Engineer: The target is an HPr family protein of the phosphotransferase system, from Alphaproteobacteria. Its sequence: MSRGDAGQCDAAQSDAAESGAARSDAARSDAARSDAAAVLRRDLRIVNRKGLHARASARFVETVERFEAVATVSKDGMRVDGRSIMGLLMLAASHGSVIEVETRGPEAPALLKALAELVGDMFGEGG
The binder is an antibody Fv, its heavy chain marked H: and its light chain L:, each numbered sequentially. The starting design: VH: QVQLVQSGSELKKPGASVRISCKASGYDLTGYSMNWVRQAPGQGLEWMGWIDRVRDEITYAQAFTGRFVFSLDTSVNTAYLQINSLEAGDTAVYYCARRKSGTLMSLYYWGQGTLVTVSS VL: QSALTQPPSASGSPGQSVTISCTGTSSDIGGRRYFSWYQQHPGSAPKLIIYEDSNRPSGVPDRFSGSKSGNTASLTVSGLQAEDEADYYCSSYKLGGILVFGGGTKLTVL
Structures and outcomes here are all computed by a prediction model, and real binding may differ. The first design carries L:G96E, in CDR-L3. Does this variant still hold onto the target as well as before?

Analyst: Yes, just as well, by prediction, so the starting design remains the best design so far. G96 offers a backbone hydrogen bond to target E65. E96 keeps it, and its longer side chain also reaches S84 and I85, bonding to the I85 backbone. The binder sits differently in this model, and the added contacts bring no expected gain.

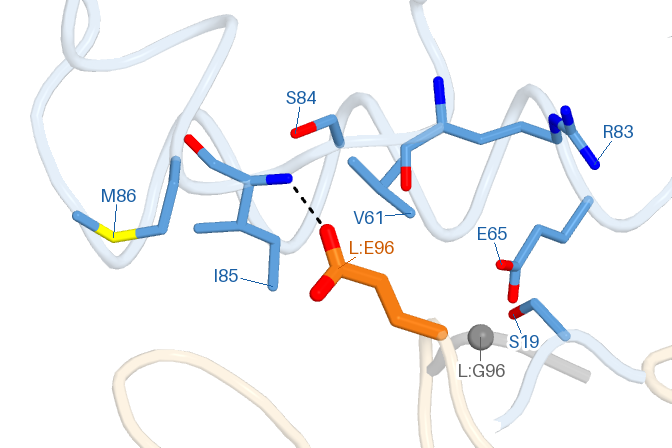
Close-up of L:G96E, with the old side chain gray, the new one orange and target residues blue, including E65, S84 and I85. In every panel, a dashed line is a polar contact in that particular model; the text follows the consensus of the predictions, so the two can differ.

Engineer: Next, H:R99K in CDR-H3 together with L:G97R in CDR-L3. What does the pair do to the interaction with the target?

Analyst: It is predicted to tighten it, so both replacements are carried forward. H:R99 has a salt bridge with target E68 and side-chain bonds to the backbone of R66 and F67; K99 keeps only the bond to R66. L:G97 merely grazes E65, whereas R97 lies against it, hydrogen-bonds with it and forms a salt bridge with E68. A positive charge suits this acidic patch, which may explain the gain, but the pair can't be separated.

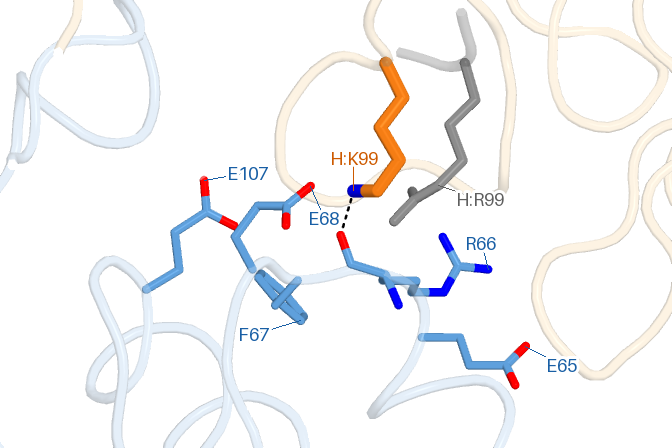
Close-up of H:R99K, with target E65, R66, F67, E68 and E107 drawn.

Engineer: Now H:S33N in CDR-H1 with H:S101K in CDR-H3. Classify the effect on interface affinity: enhancing, neutral or detrimental?

Analyst: Detrimental, and strongly so in the predictions; the best design so far is unchanged. S33 hydrogen-bonds to target E68 through both backbone and side chain, and S101 bonds to E107. N33 and K101 have no steady contact in a model where the binder sits differently. Both replacements are bulkier than serine, which may disturb a close fit, though neither can be blamed alone.

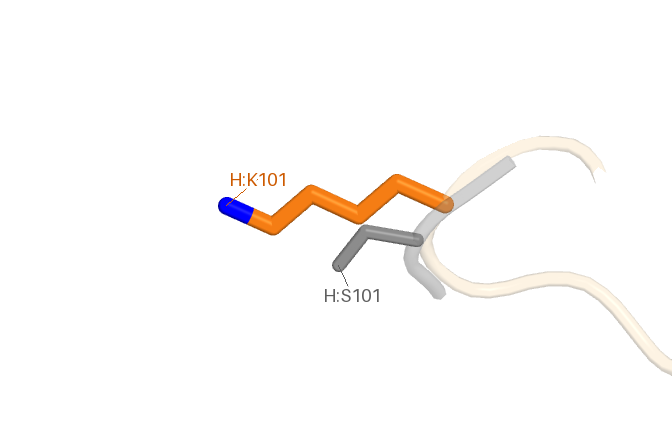
Close-up of H:S101K, the old binder laid onto the new pose, with no target residue near enough to be drawn.

Engineer: How does H:G26P, in CDR-H1, look for binding when joined with H:L104D in CDR-H3?

Analyst: Poor: binding is expected to deteriorate, and the pair is dropped. Position 26 has no steady contact before or after. L104 rests against target E62 and R66, while D104 only grazes R66. Aspartate is shorter and charged, so it probably can't replace that greasy contact, and E62 is acidic too. Nearby, H:G102 trades its backbone bonds with R66 for one to E107. The proline's share is unknown.

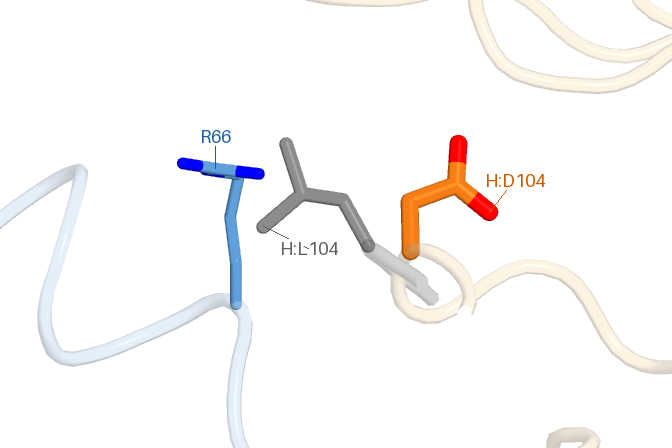
Close-up of H:L104D, the old binder laid onto the new pose, with target R66 drawn.

Engineer: Verdict on H:Y32L, in CDR-H1, plus H:G102D in CDR-H3?

Analyst: Detrimental, by a wide predicted margin, so neither is kept. Y32 lays its ring against target E68, and G102 pairs backbone to backbone with R66. The model doesn't settle on a reliable placement for the changed design, so its new contacts can't be read, and they can't say which replacement matters more.

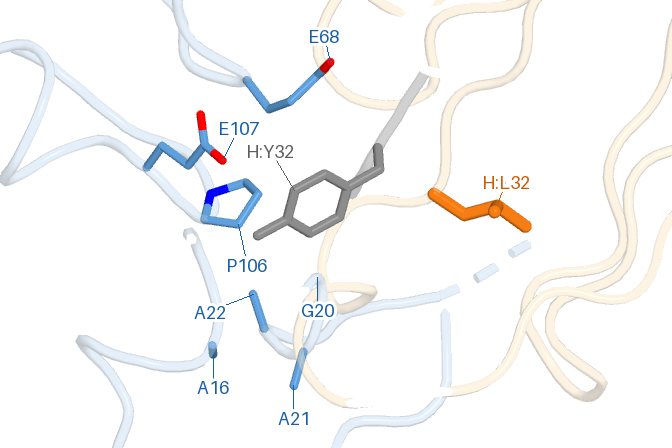
Close-up of H:Y32L, the variant laid onto the earlier design's pose, with target residues including E68, P106 and E107 drawn.

Engineer: Should H:D56Y, in CDR-H2, go into the affinity-maturation round?

Analyst: Optional; predicted binding is about the same, and the best design so far stays as it was. D56 has no steady contact with the target, and Y56 only brushes A27 and R28. L:R97 loses its backbone bond to E65 as the binder shifts. The position probably lies too far out for a large ring to find much to hold.

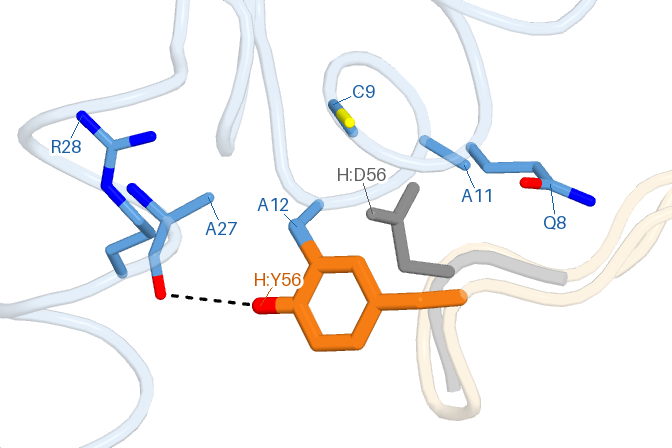
Close-up of H:D56Y, the old binder laid onto the new pose, with target residues including A27 and R28 drawn.

Engineer: H:L104I, in CDR-H3, swaps one greasy side chain for another. Does it still hold onto the target as well as before?

Analyst: No, it is expected to hold on far less well, so L104 stays. The contacts at this position don't explain that: L104 touches target E62 and R66, and I104 touches both plus E65. Elsewhere, L:R97 loses its backbone and side-chain hydrogen bonds to E65. Greasiness alone evidently isn't enough here in the predictions; the side chain's shape may matter as well.

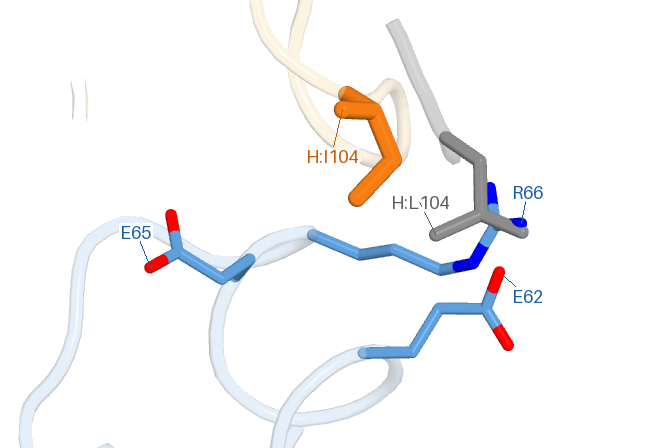
Close-up of H:L104I, with target E62, E65 and R66 drawn.

Engineer: Say what L:G31R, in CDR-L1, and L:Y93F, in CDR-L3, do together to the interaction.

Analyst: Nothing notable; the interaction is predicted to hold about equally well, and the pair isn't carried forward. G31 only skims target A58, while R31 forms a salt bridge with E65. Y93 hydrogen-bonds to E65, and F93, lacking the hydroxyl, makes no steady contact. The new charge pair may offset the lost bonds, since L:G96 and L:R97 also give up theirs to E65.

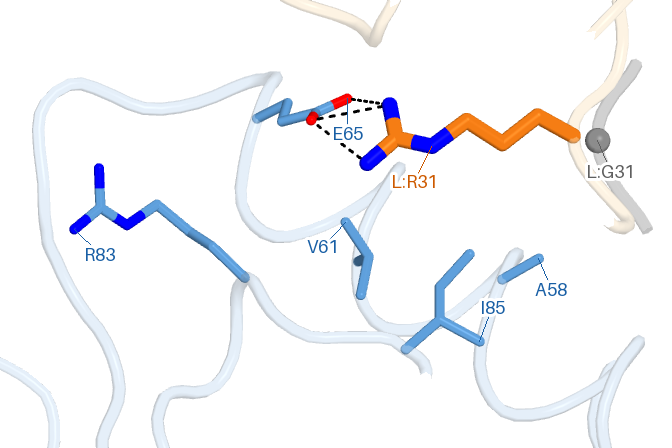
Close-up of L:G31R, with target A58, V61, E65, R83 and I85 drawn.

Engineer: H:Y27F and H:S33K, both in CDR-H1: enhancing, neutral or detrimental for affinity?

Analyst: Detrimental, with a large predicted loss; both are dropped. Y27 just touches target S19, and F27 loses even that. S33 gives up its two hydrogen bonds to E68, and K33 forms a salt bridge there instead. The binder also sits differently. Opposite charge alone doesn't rescue the design, perhaps because lysine is much larger than serine, though the replacements weren't tested apart.

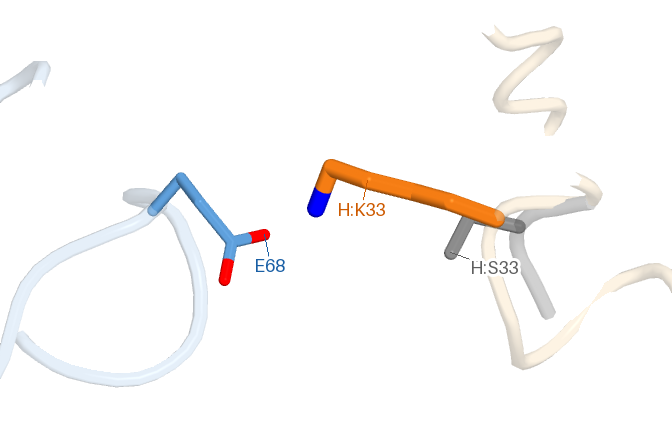
Close-up of H:S33K, the old binder laid onto the new pose, with target E68 drawn.

Engineer: How does H:Y27T, in CDR-H1, with H:L104H, in CDR-H3, look for binding?

Analyst: Poor; binding is predicted to fall sharply, and the best design so far stands. T27 loses the faint touch on target S19. H104 lies against R66 and F67 but leaves E62. H:G102 again moves its backbone bonding from R66 to E107, as it does with D104. Histidine is more polar than leucine, which may suit this spot less, but the pair leaves the cause open.

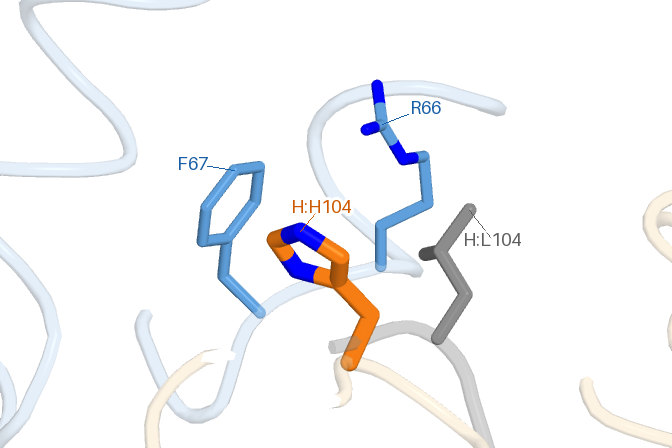
Close-up of H:L104H, the old binder laid onto the new pose, with target R66 and F67 drawn.

Engineer: Verdict on H:Y27S, in CDR-H1, with L:E52Q in CDR-L2?

Analyst: Detrimental, again by a large predicted margin, so neither is adopted. L:E52 forms a salt bridge with target R66; Q52 has no charge and no steady contact. S27 also loses the light touch on S19, and the binder settles differently. Losing the charge pair is a plausible reason, though not an isolated one.

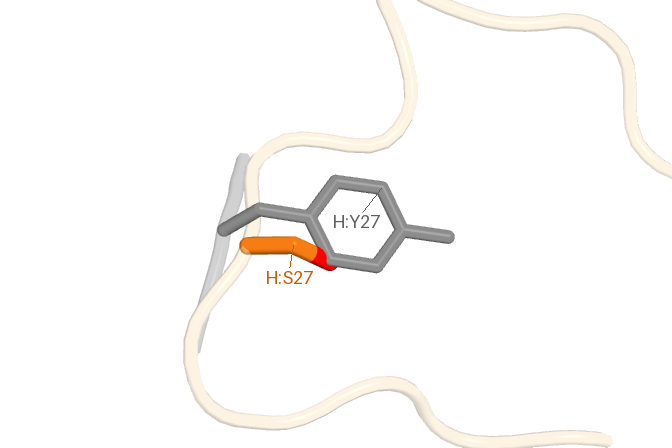
Close-up of H:Y27S, the old binder laid onto the new pose, with no target residue near enough to be drawn.

Engineer: Should H:G31Y, in CDR-H1, go into the affinity-maturation round along with L:Y93F in CDR-L3?

Analyst: No; the pair is predicted to weaken binding, and it is set aside. G31 only grazes target E68 and P106, while Y31 rests its ring on P106. F93 again loses the hydrogen bond to E65. L:R97 gains a salt bridge with E65 but loses its hydrogen bonds there. The ring's new contact apparently doesn't make up for the losses.

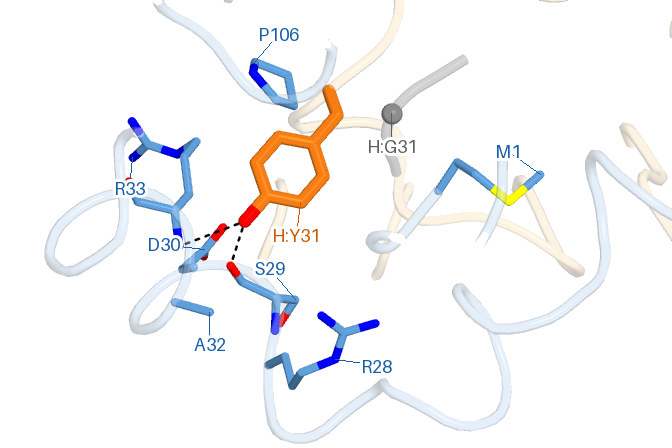
Close-up of H:G31Y, with target residues including R28, D30, R33 and P106 drawn.

Engineer: H:R55Y, in CDR-H2, comes alone. Does the variant still hold onto the target as well as before?

Analyst: Yes, and better, according to the predictions, so Y55 joins the best design so far. R55 lies against target V70 and R83 and bonds to the A69 backbone, but its positive charge sits near that of R83. Y55 keeps the contact with V70 and R83 and loses the bond to A69. Relief from charge repulsion is a likely reason.

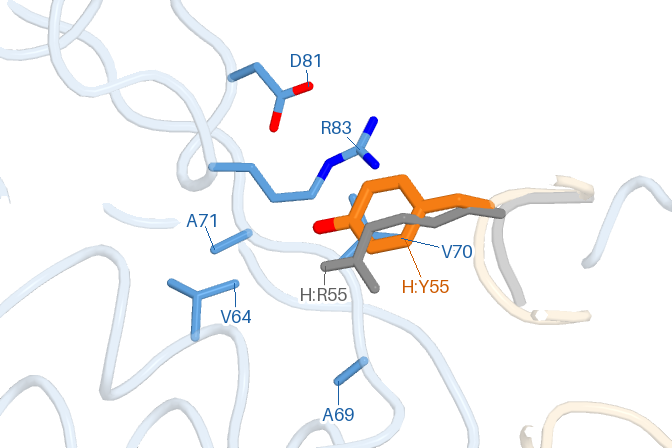
Close-up of H:R55Y, the old binder laid onto the new pose, with target residues including A69, V70 and R83 drawn.

Engineer: Say what H:S101Y, in CDR-H3, and L:K94Y, in CDR-L3, do to the interaction.

Analyst: They are predicted to loosen it severely, so neither is kept. S101 hydrogen-bonds to target E107; Y101 only rests against it. L:K94 grazes E65, and Y94 makes no steady contact. L:R97 also loses its backbone bond to E65 and its contact along that side chain. Tyrosine may be too bulky for the serine's place, but the two changes came together.

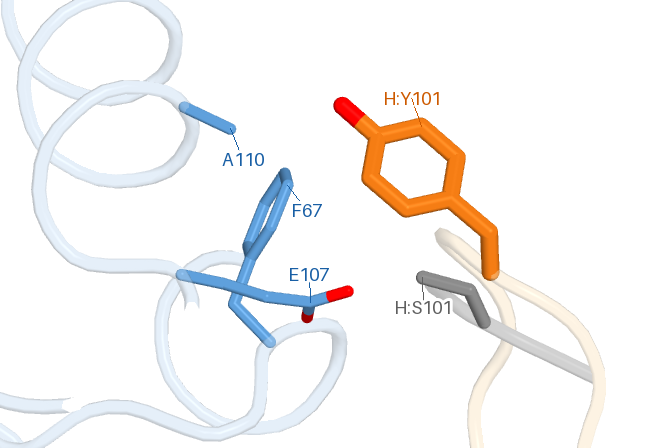
Close-up of H:S101Y, the old binder laid onto the new pose, with target F67, E107 and A110 drawn.

Engineer: Which design ends up best, then?

Analyst: The one with H:R99K, L:G97R and H:R55Y, predicted to bind better than the starting design, with moderate confidence in its modelled interface. Its sequence: VH: QVQLVQSGSELKKPGASVRISCKASGYDLTGYSMNWVRQAPGQGLEWMGWIDRVYDEITYAQAFTGRFVFSLDTSVNTAYLQINSLEAGDTAVYYCARKKSGTLMSLYYWGQGTLVTVSS VL: QSALTQPPSASGSPGQSVTISCTGTSSDIGGRRYFSWYQQHPGSAPKLIIYEDSNRPSGVPDRFSGSKSGNTASLTVSGLQAEDEADYYCSSYKLGRILVFGGGTKLTVL

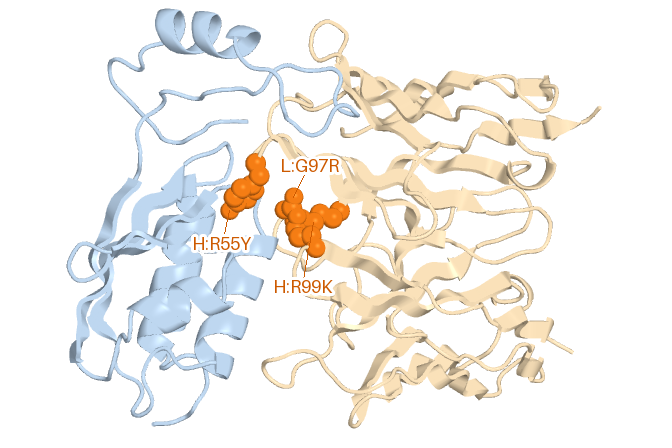
The whole final complex, target pale blue and binder pale orange, with the side chains that differ from the start as orange spheres.

Engineer: What does this target want from a binder?

Analyst: The predictions favor matching a patch where acidic E62, E65 and E68 lie close to basic R66 and R83. L:R97 answers E65 and E68, while L:E52 and H:E57 pair with R66 and R83. Keep the acid at L:52, with some doubt, since its loss was only seen alongside another change.

At H:104, leucine is favored: aspartate, isoleucine and histidine all do worse, and isoleucine does so alone. At H:55, an aromatic ring beside V70 and R83 is favored over a positive charge. Small, hydrogen-bonding serines look best at H:33 and H:101, where every larger replacement comes with a large predicted loss, though always in a pair.

H:Y32 and H:G102 are safer left alone, but their separate roles are unresolved. So is that of L:Y93, whose loss of the hydroxyl is tolerated in one pair and not in another. L:96 and H:56 tolerate change without rewarding it. Above all, avoid trusting one new contact: K33 gains a salt bridge and I104 gains a neighbor, yet both designs are predicted to bind far less well.